Side-chain substitutions in a minibinder against a Streptomyces RelE/ParE family toxin

Target, a type II toxin-antitoxin system toxin or one domain of it: MSELYQVELEPEVTQWLDGLSDKHFGKVDDASGLLAELGPAMPMPLARPLRDGVWELRLVLGDIDARITYWIAPDRRIVFLTWFRKTQQHEEKQIARAVLARKQCEAEHGPADADFHRSASNGGMP

Starting binder, 84 residues: DMTVAEKLRSLLERVENGEGSDEEYLEELKEIVKDAKEASKSKPEEERKNFEAFLDGIVRLFERGISKRMKIYILSAMLEVLEN

The predicted pose of the binder on its target:
């Protein structure tokens, strides 16, 4: 009965992940797996709603307090939009950037977007 | 008489040290989840429902059979939620 959410990555997040150590990438992979199971049930402090349908996923990668912004799109899809290092309590520029990325992503998923292959789906969960 | 968080920390340590079986971990986790749900009854209904869904999702992941690394991650995440 519990079908996993499919996690998709915008290019900014893919590029960031490519630069991570294997250890740090593993932490992101673990967090994304939990989010894929839970979707909207992912609770504070692991996930926090921002605005306009955008959420942030909290990660600690060594000394970096990282955030991945995401939205839950139709058909059980979760799209990772942007990332940033949390350095202050209120990150309005980062939130605005993520909201814009969501709107652009949503617009690009029009009726004919059949060529998009930005998913990390080649990593099967056992 | 241990708190929910103390029981969870004890389970996490045993998983980290390889002390026990997956069946034992799952049974212990289910007891911890039961206690956590009981402790959450004072929450507003929507928060309680979300919290219970989170706990149920964790149990489902353990039932599927997940790696030691993933068990450690999930139990640590669960601790963070309970302590914050």
């Amino acid at each position: 009965m519990s079908e996993l959410y499919q996690v998709e990555l915008e290019p900014e997040v893919t590029q960031w992940l490519d630069g991570l150590s294997d250890k740090h990438f593993g932490k992101v992979d673990d967090a994304s797996g939990l989010l894929a199971e839970l979707g909207p049930a992912m609770p504070m402090p692991l996930a926090r709603p921002l605005r306009d349908g955008v959420w942030e996923l909290r990660l600690v990668l060594g000394d970096i307090d990282a955030r991945i912004t995401y939205w839950i799109a139709p058909d059980r899809r979760i799209v990772f939009l942007t990332w940033f290092r949390k350095t202050q309590q209120h990150e309005e520029k980062q939130i605005a950037r993520a909201v814009l990325a969501r709107k652009q992503c949503e617009a690009e998923h029009g009726p004919a977007d059949a060529d998009f292959h930005r998913s990390a789906s080649n990593g099967g969960m056992p | 008489d241990m708190t929910v968080a103390e029981k969870l920390r004890s389970l996490l340590e045993r998983v980290e040290n390889g002390e026990g079986s997956d069946e034992e971990y799952l049974e212990e986790l289910k007891e911890i989840v039961k206690d956590a749900k009981e402790a959450s009854k004072s929450k507003p209904e929507e928060e309680r429902k979300n919290f219970e869904a989170f706990l149920d999702g964790i149990v489902r992941l353990f039932e599927r059979g997940i790696s030691k690394r993933m068990k450690i991650y999930i139990l640590s995440a669960m601790l963070e939620v309970l302590e914050n």

The site combined a target helix, running through Gly26, Asp30, Leu34, Glu37 and Leu38, with a largely nonpolar loop bearing Pro43, Pro45 and Leu46. The binder met it with its third helix, including Phe54, Arg60, Leu61 and Arg64, and its fourth, including Arg69, Met70, Tyr73, Ala77, Glu80 and Val81. All structures and effects on binding were computed predictions, and none was measured. Each trial was built on the running best, initially the starting design.

Trial 1. With Arg60→Thr and Val81→Ile, the binder was predicted to rank below the running best. Arg60 had formed a salt bridge with target Glu37 and a hydrogen bond to Ser2, while Val81 had rested on target Pro43 and Leu46. Threonine is short and uncharged, and isoleucine needs more room than valine. The variant could not be placed reliably on the target, and either substitution may have been responsible.

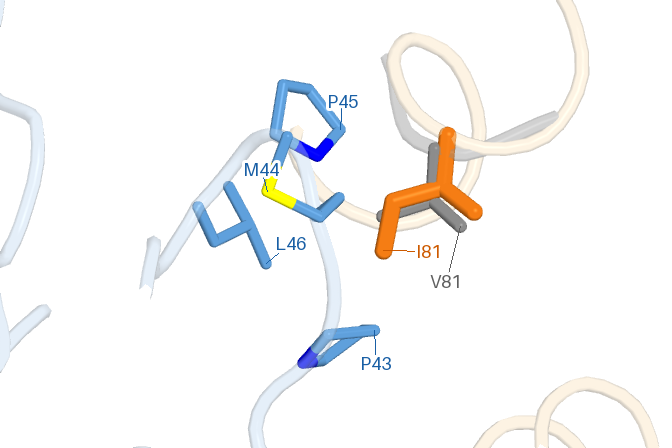
Val81→Ile overlaid on the earlier pose near target Pro43, Pro45 and Leu46, with the old side chain gray, the new one orange and target residues blue. The close-ups each come from a single predicted structure, whose polar contacts are dashed; the discussion ignores those that don't recur across predictions.

Trial 2. For the Arg69→Phe and Glu80→Lys variant, the computed strength of binding shrank sharply. Arg69 had paired with target Asp30 and hydrogen-bonded to the backbone of Gly26, neither of which a phenyl ring can do. Glu80 had touched target Pro45 and paired with Arg58, which lysine would be expected to repel. Two salt bridges were thus at stake, and no dependable pose emerged to show which mattered more.

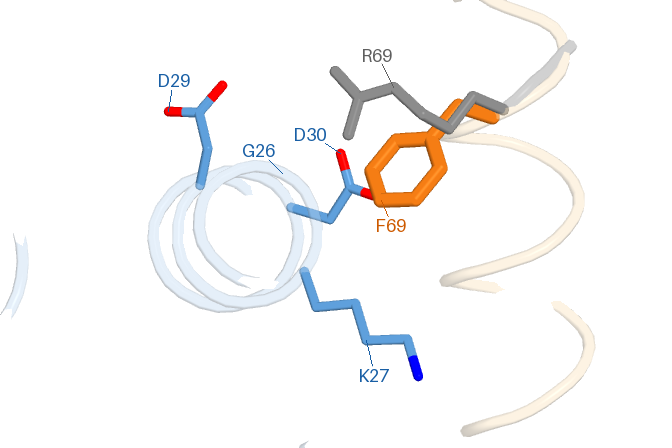
Arg69→Phe overlaid on the earlier pose beside target Gly26, Asp29 and Asp30.

Trial 3. Modelling Val81→Tyr suggested much poorer binding to the target. The small valine on the fourth helix had fitted against target Pro43 and Leu46. The new arrangement was uncertain, but a large ring with a polar tip probably could not be accommodated against this nonpolar loop.

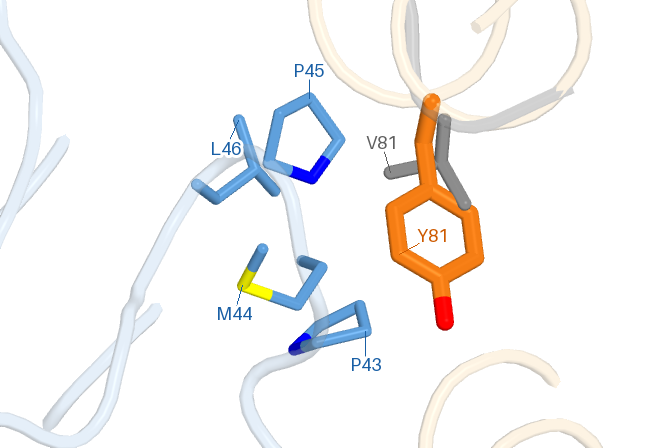
Val81→Tyr overlaid on the earlier pose near target Pro43, Pro45 and Leu46.

Trial 4. The Arg60→Asn variant's predicted grip on the target was looser than before. Asparagine can form hydrogen bonds, but it lacks the charge and reach with which arginine had engaged target Glu37 and Ser2. Although its own contacts were unresolved, this result and trial 1 were both consistent with a preference for a long, basic side chain here.

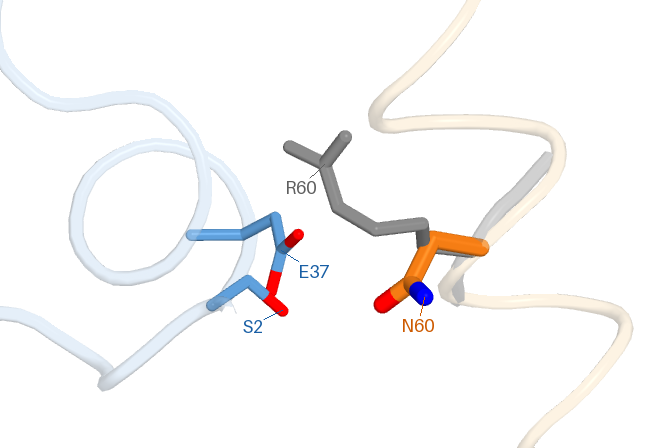
Arg60→Asn overlaid on the earlier pose with target Ser2 and Glu37.

Trial 5. With Leu61→Lys and Tyr73→Arg, the binder likely ranked below the running best. Leu61 had lain against target Leu34 and Glu37, and Tyr73 against Asp30, Ala31 and Leu34. Acidic partners were nearby, but both residues that covered Leu34 now carried a charge, plausibly at the cost of nonpolar packing. No trustworthy pose was obtained, and the two effects could not be separated.

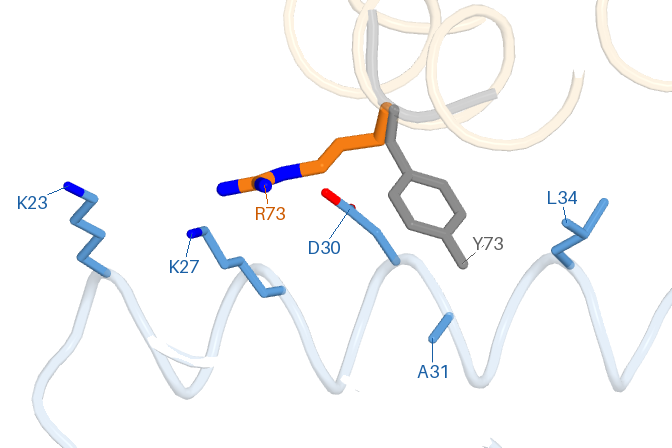
Tyr73→Arg overlaid on the earlier pose near target Lys27, Asp30, Ala31 and Leu34.

Trial 6. For the Ala53→Phe and Phe54→Ile variant, the modelled strength of binding fell steeply. On the third helix, Ala53 had only grazed target Leu38 and Ala41, whereas Phe54 had spanned Leu38, Pro43 and Leu46. Moving the ring one position along also turns it about 100 degrees around the helix. This may have crowded one spot and underfilled the other, although the binding geometry remained uncertain.

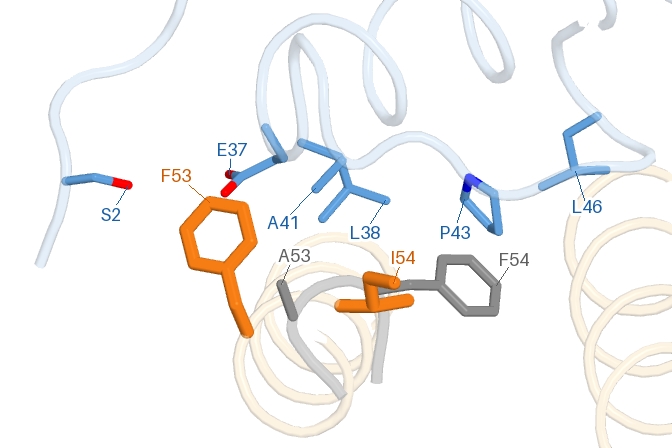
Ala53→Phe and Phe54→Ile with target Leu38, Ala41, Pro43 and Leu46.

Trial 7. Predictions for Arg64→Trp with Met70→Thr suggested far poorer binding. Arg64 had supplied a second salt bridge to target Glu37, and Met70 had lain across target Asp30 and Gly33. Tryptophan offers bulk without charge, while threonine is shorter than methionine and less at home in a helix. Either could have unsettled the complex, for which no firm pose was found.

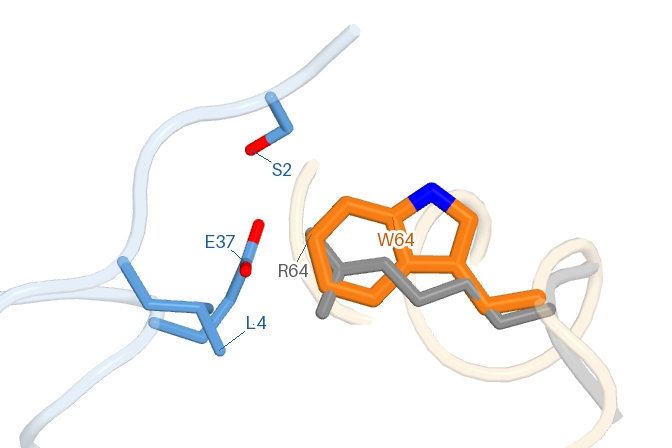
Arg64→Trp with target Ser2, Leu4 and Glu37.

Trial 8. The Gly57→Ser variant's computed grip was much looser than before. Gly57, on the third helix, had made only glancing contact with target Glu37 and Leu38, so its contacts alone did not explain the size of the loss. With the variant's placement unresolved, one reasonable inference was that the absence of a side chain had let the two helices approach closely.

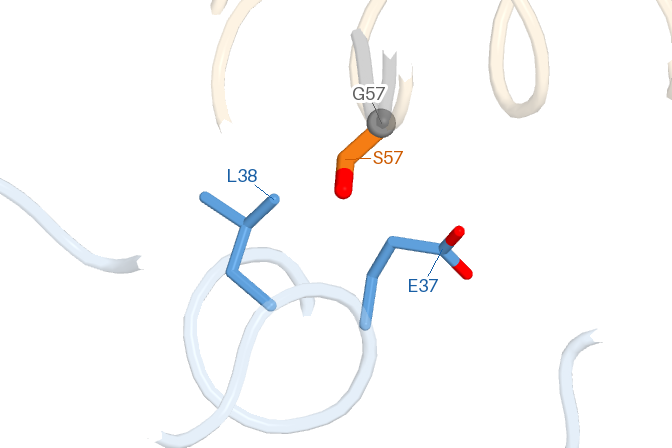
Gly57→Ser overlaid on the earlier pose opposite target Glu37 and Leu38.

Trial 9. With Arg69→Ile, the binder was predicted to rank far below the running best, and it had no well-defined pose. Isoleucine could supply neither the salt bridge to target Asp30 nor the hydrogen bond to the Gly26 backbone. Unlike trial 2, this isolated position 69 and suggested that nonpolar bulk was a poor replacement for its charged, hydrogen-bonding group. The starting design remained the running best.

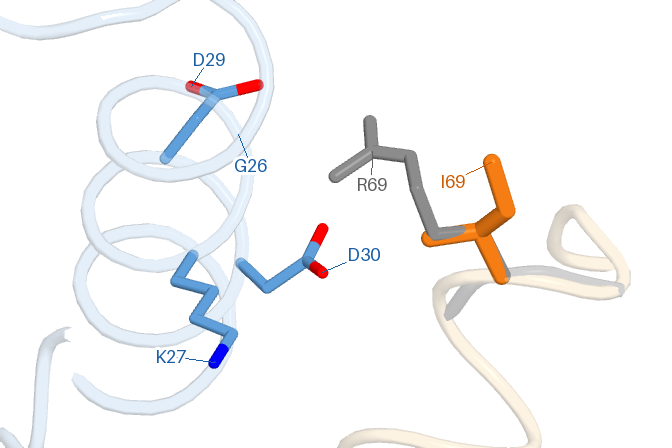
Arg69→Ile overlaid on the earlier pose beside target Gly26, Asp29 and Asp30.

Trial 10. For the Leu61→Val and Val81→Ala variant, the expected strength of binding shrank. Both substitutions shortened nonpolar side chains, one facing target Leu34 and Glu37, the other Pro43 and Leu46. Gaps at either patch could account for the decline, but the predicted complex was too uncertain to locate them.

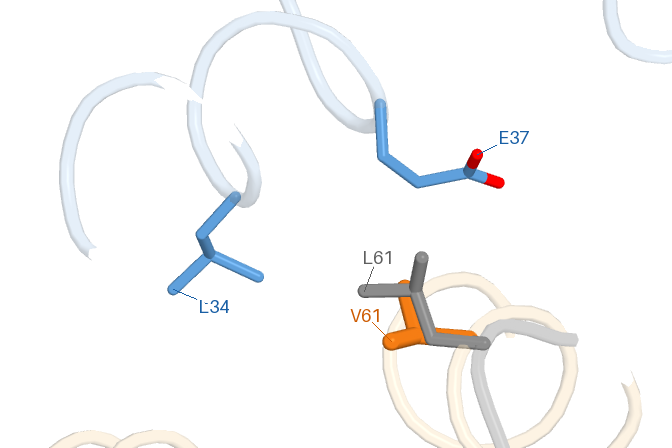
Leu61→Val overlaid on the earlier pose opposite target Leu34 and Glu37.

Trial 11. Modelling Asn50→Gly suggested better binding to the target. Asn50 had just brushed target Ala41 from the third helix, and glycine made no lasting contact. Elsewhere, binder Arg69 gained a salt bridge with target Asp29, and binder Met70 reached Leu34. Removing a peripheral side chain may have let the binder settle differently, though the local contacts offered no direct explanation. The substitution was carried forward.

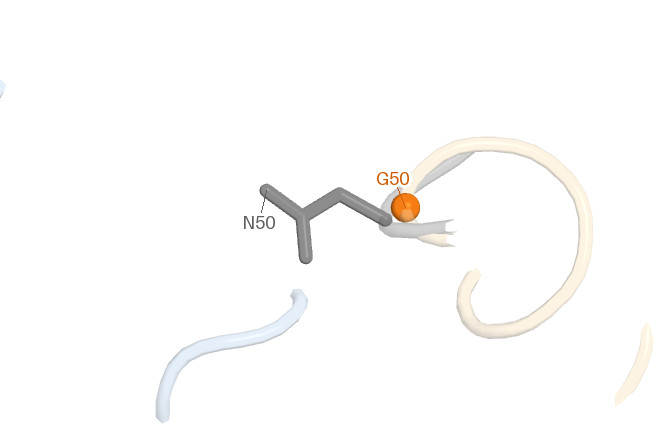
Asn50→Gly, with no target residue near enough to be drawn.

Trial 12. With Glu47→Ala and Tyr73→Phe, the predicted grip was tighter than before. Position 47 had no persistent target contact in either form, and Phe73 kept the tyrosine's partners, target Asp30, Ala31 and Leu34. Binder Arg60 gained packing against Glu37 and Arg69 against Gly26, while Met70 lost its contact with Leu34. Dropping a hydroxyl may have suited the partly nonpolar surface, but the gain could not be assigned to one substitution. Both were kept.

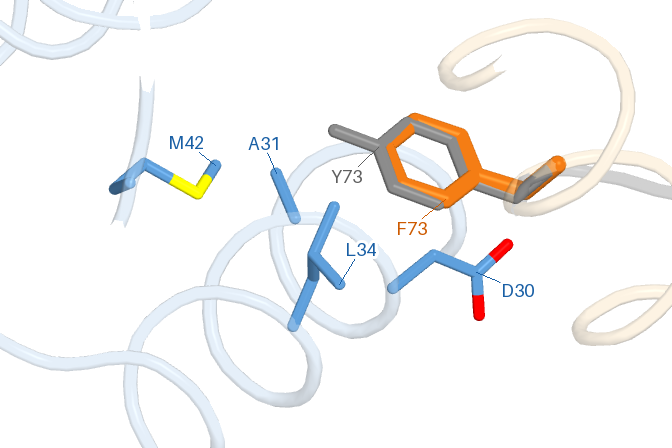
Tyr73→Phe with target Asp30, Ala31, Leu34 and Met42.

Trial 13. With Phe54→Tyr and Arg69→Pro, the binder likely ranked far below the running best. Phe54 had sat on target Leu38 and Pro43, where a hydroxyl might lack a partner. Arg69 had by now been paired with both Asp29 and Asp30 of the target, and proline would forfeit those salt bridges while constraining the backbone. The model settled on no convincing pose, and the loss from Arg69→Ile suggested that proline alone might have sufficed.

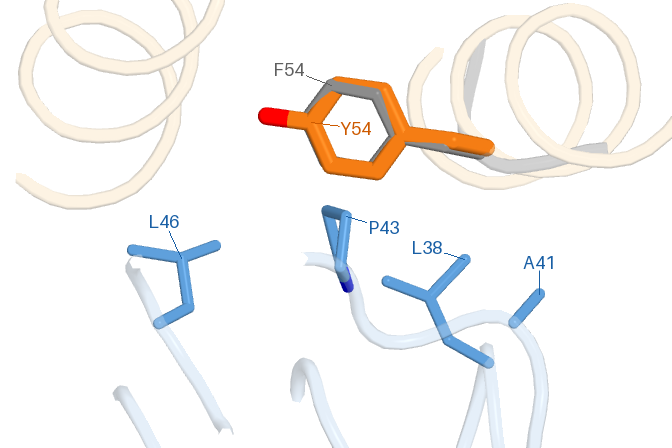
Phe54→Tyr overlaid on the earlier pose near target Leu38, Pro43 and Leu46.

Trial 14. For the Leu61→Glu variant, the computed strength of binding dropped sharply. Leucine had covered target Leu34 and lain alongside Glu37. No reliable geometry was available for glutamate, but it would presumably have put a negative charge against a hydrocarbon surface and beside another carboxylate, both unfavorable arrangements.

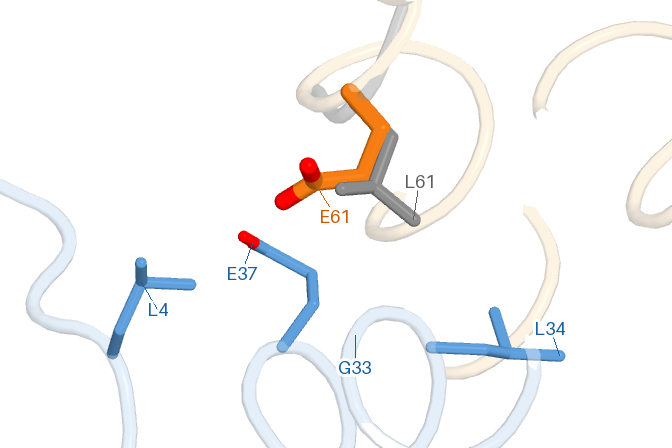
Leu61→Glu overlaid on the earlier pose near target Gly33, Leu34 and Glu37.

Trial 15. Predictions for Phe54→Tyr with Leu61→Ile suggested much poorer binding, with no settled pose. Tyrosine again brought a hydroxyl toward target Leu38 and Pro43. Isoleucine matches leucine in size but branches nearer the backbone, which may have spoiled the fit against target Leu34 and Glu37. Both changes were chemically modest, implying a demanding fit at one or both positions.

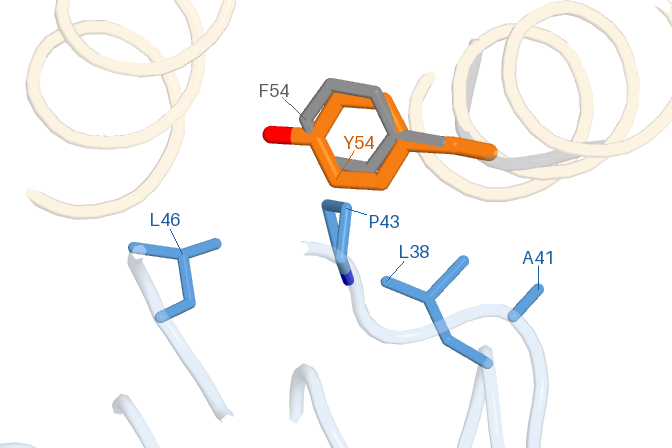
Phe54→Tyr overlaid on the earlier pose with target Leu38, Ala41, Pro43 and Leu46.

Trial 16. With Phe54→Ile and Val81→Met, the modelled grip was far looser than before. The two original residues had shared target Pro43, with Phe54 also touching Leu38 and Val81 touching Leu46. The replacements were still hydrophobic, so shape was the likelier problem: a flat ring had gone and a compact side chain had lengthened. Their new contacts could not be established.

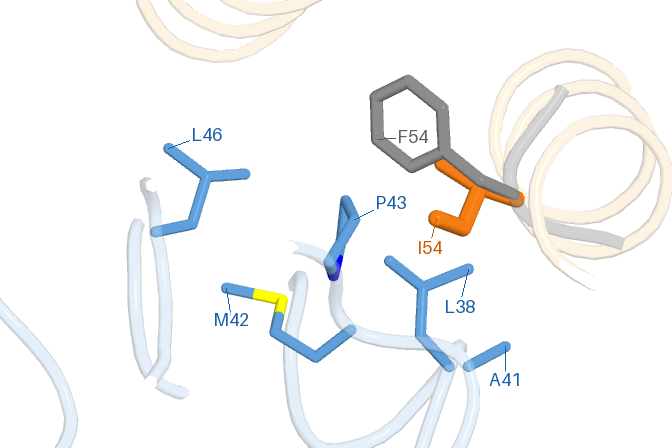
Phe54→Ile overlaid on the earlier pose near target Leu38, Met42, Pro43 and Leu46.

Trial 17. With Ala53→Ile and Met70→Ala, the binder was predicted to rank well below the running best. Isoleucine added bulk where alanine had skimmed target Leu38 and Ala41, and alanine removed most of the side chain that had covered target Asp30 and Gly33. Crowding at the first position or lost contact at the second was plausible, but the pose was too doubtful to decide.

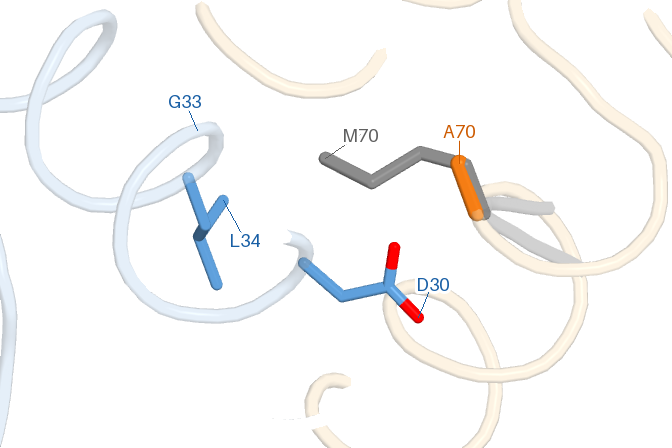
Met70→Ala overlaid on the earlier pose opposite target Asp30, Gly33 and Leu34.

Trial 18. For the Leu61→Met and Met70→Arg variant, the predicted strength of binding grew greatly. Met61 retained the packing on target Leu34 and Glu37 with a flexible, unbranched chain. Arg70 no longer touched Gly33, but it stayed against Asp30, formed salt bridges with Asp29 and Asp30, and hydrogen-bonded to the Asp29 backbone. These new bonds to the target's acidic pair were an attractive explanation, although neither substitution was tested alone. Both entered the running best.

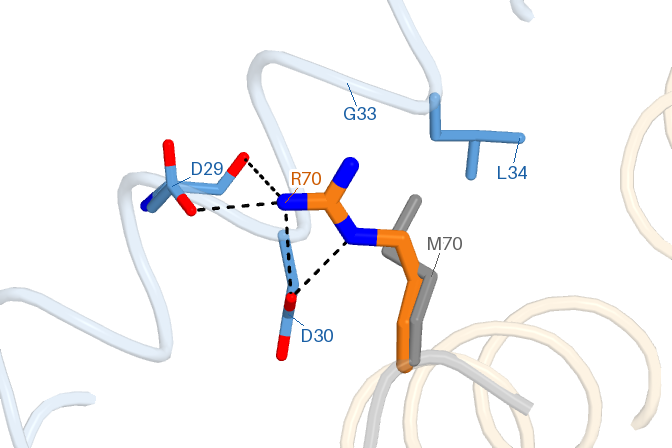
Met70→Arg with target Asp29, Asp30, Gly33 and Leu34.

Trial 19. Modelling Phe54→Ile with Arg70→Met suggested far poorer binding, and the pose again became uncertain. Methionine could not maintain arginine's bonds to target Asp29 and Asp30, and isoleucine removed the ring from Leu38 and Pro43. Because Phe54→Ile had featured in two earlier large losses, this reversal at position 70 did not measure the contribution of Arg70.

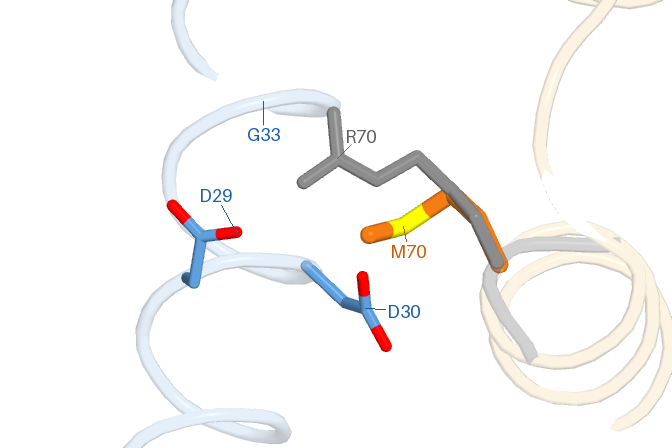
Arg70→Met overlaid on the earlier pose beside target Asp29, Asp30 and Gly33.

The best design overall came from trial 18 and carried Glu47→Ala, Asn50→Gly, Leu61→Met, Met70→Arg and Tyr73→Phe. It was predicted to bind far better than the starting design, with a confidently modelled interface.

Final binder: DMTVAEKLRSLLERVENGEGSDEEYLEELKEIVKDAKEASKSKPEEARKGFEAFLDGIVRMFERGISKRRKIFILSAMLEVLEN

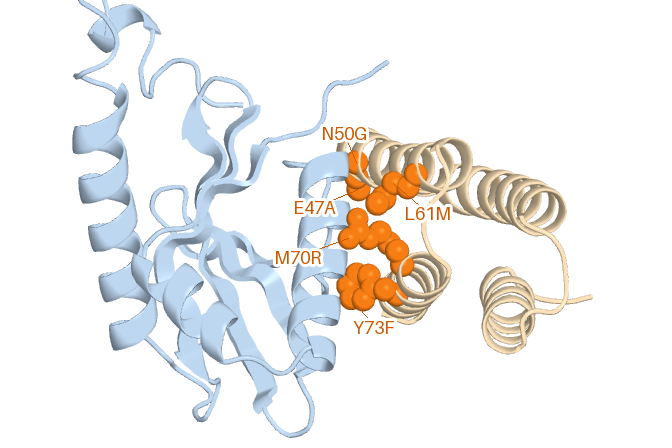
The whole final complex, with the target pale blue, the binder pale orange and side chains that differ from the start shown as orange spheres.

The predictions favored a nonpolar core flanked by arginines. Binder Arg69 and Arg70 engaged target Asp29 and Asp30, while Arg60 and Arg64 paired with Glu37. Between them, Met61 and Phe73 covered target Leu34, with Phe73 also reaching Lys27, Asp30, Ala31 and Leu59. Toward the target's loop, Phe54 lay on Leu38 and Pro43, the small Ala77 and Val81 met Leu46, Val81 also touched Pro43, and Asn84 rested on Pro45. These positions appeared to want long basic side chains at the acidic patches, phenyl rings at 54 and 73, methionine or leucine at 61, and compact residues at 77 and 81. Glycine was favored at 50 and 57.

Single substitutions argued against shortening and neutralizing Arg60 or Arg69, placing an acid at 61, adding even a serine side chain at 57, or putting a large ring at 81. The predictions also disfavored replacing Phe54 or enlarging Ala53, though less conclusively, since those changes were only ever tried alongside others.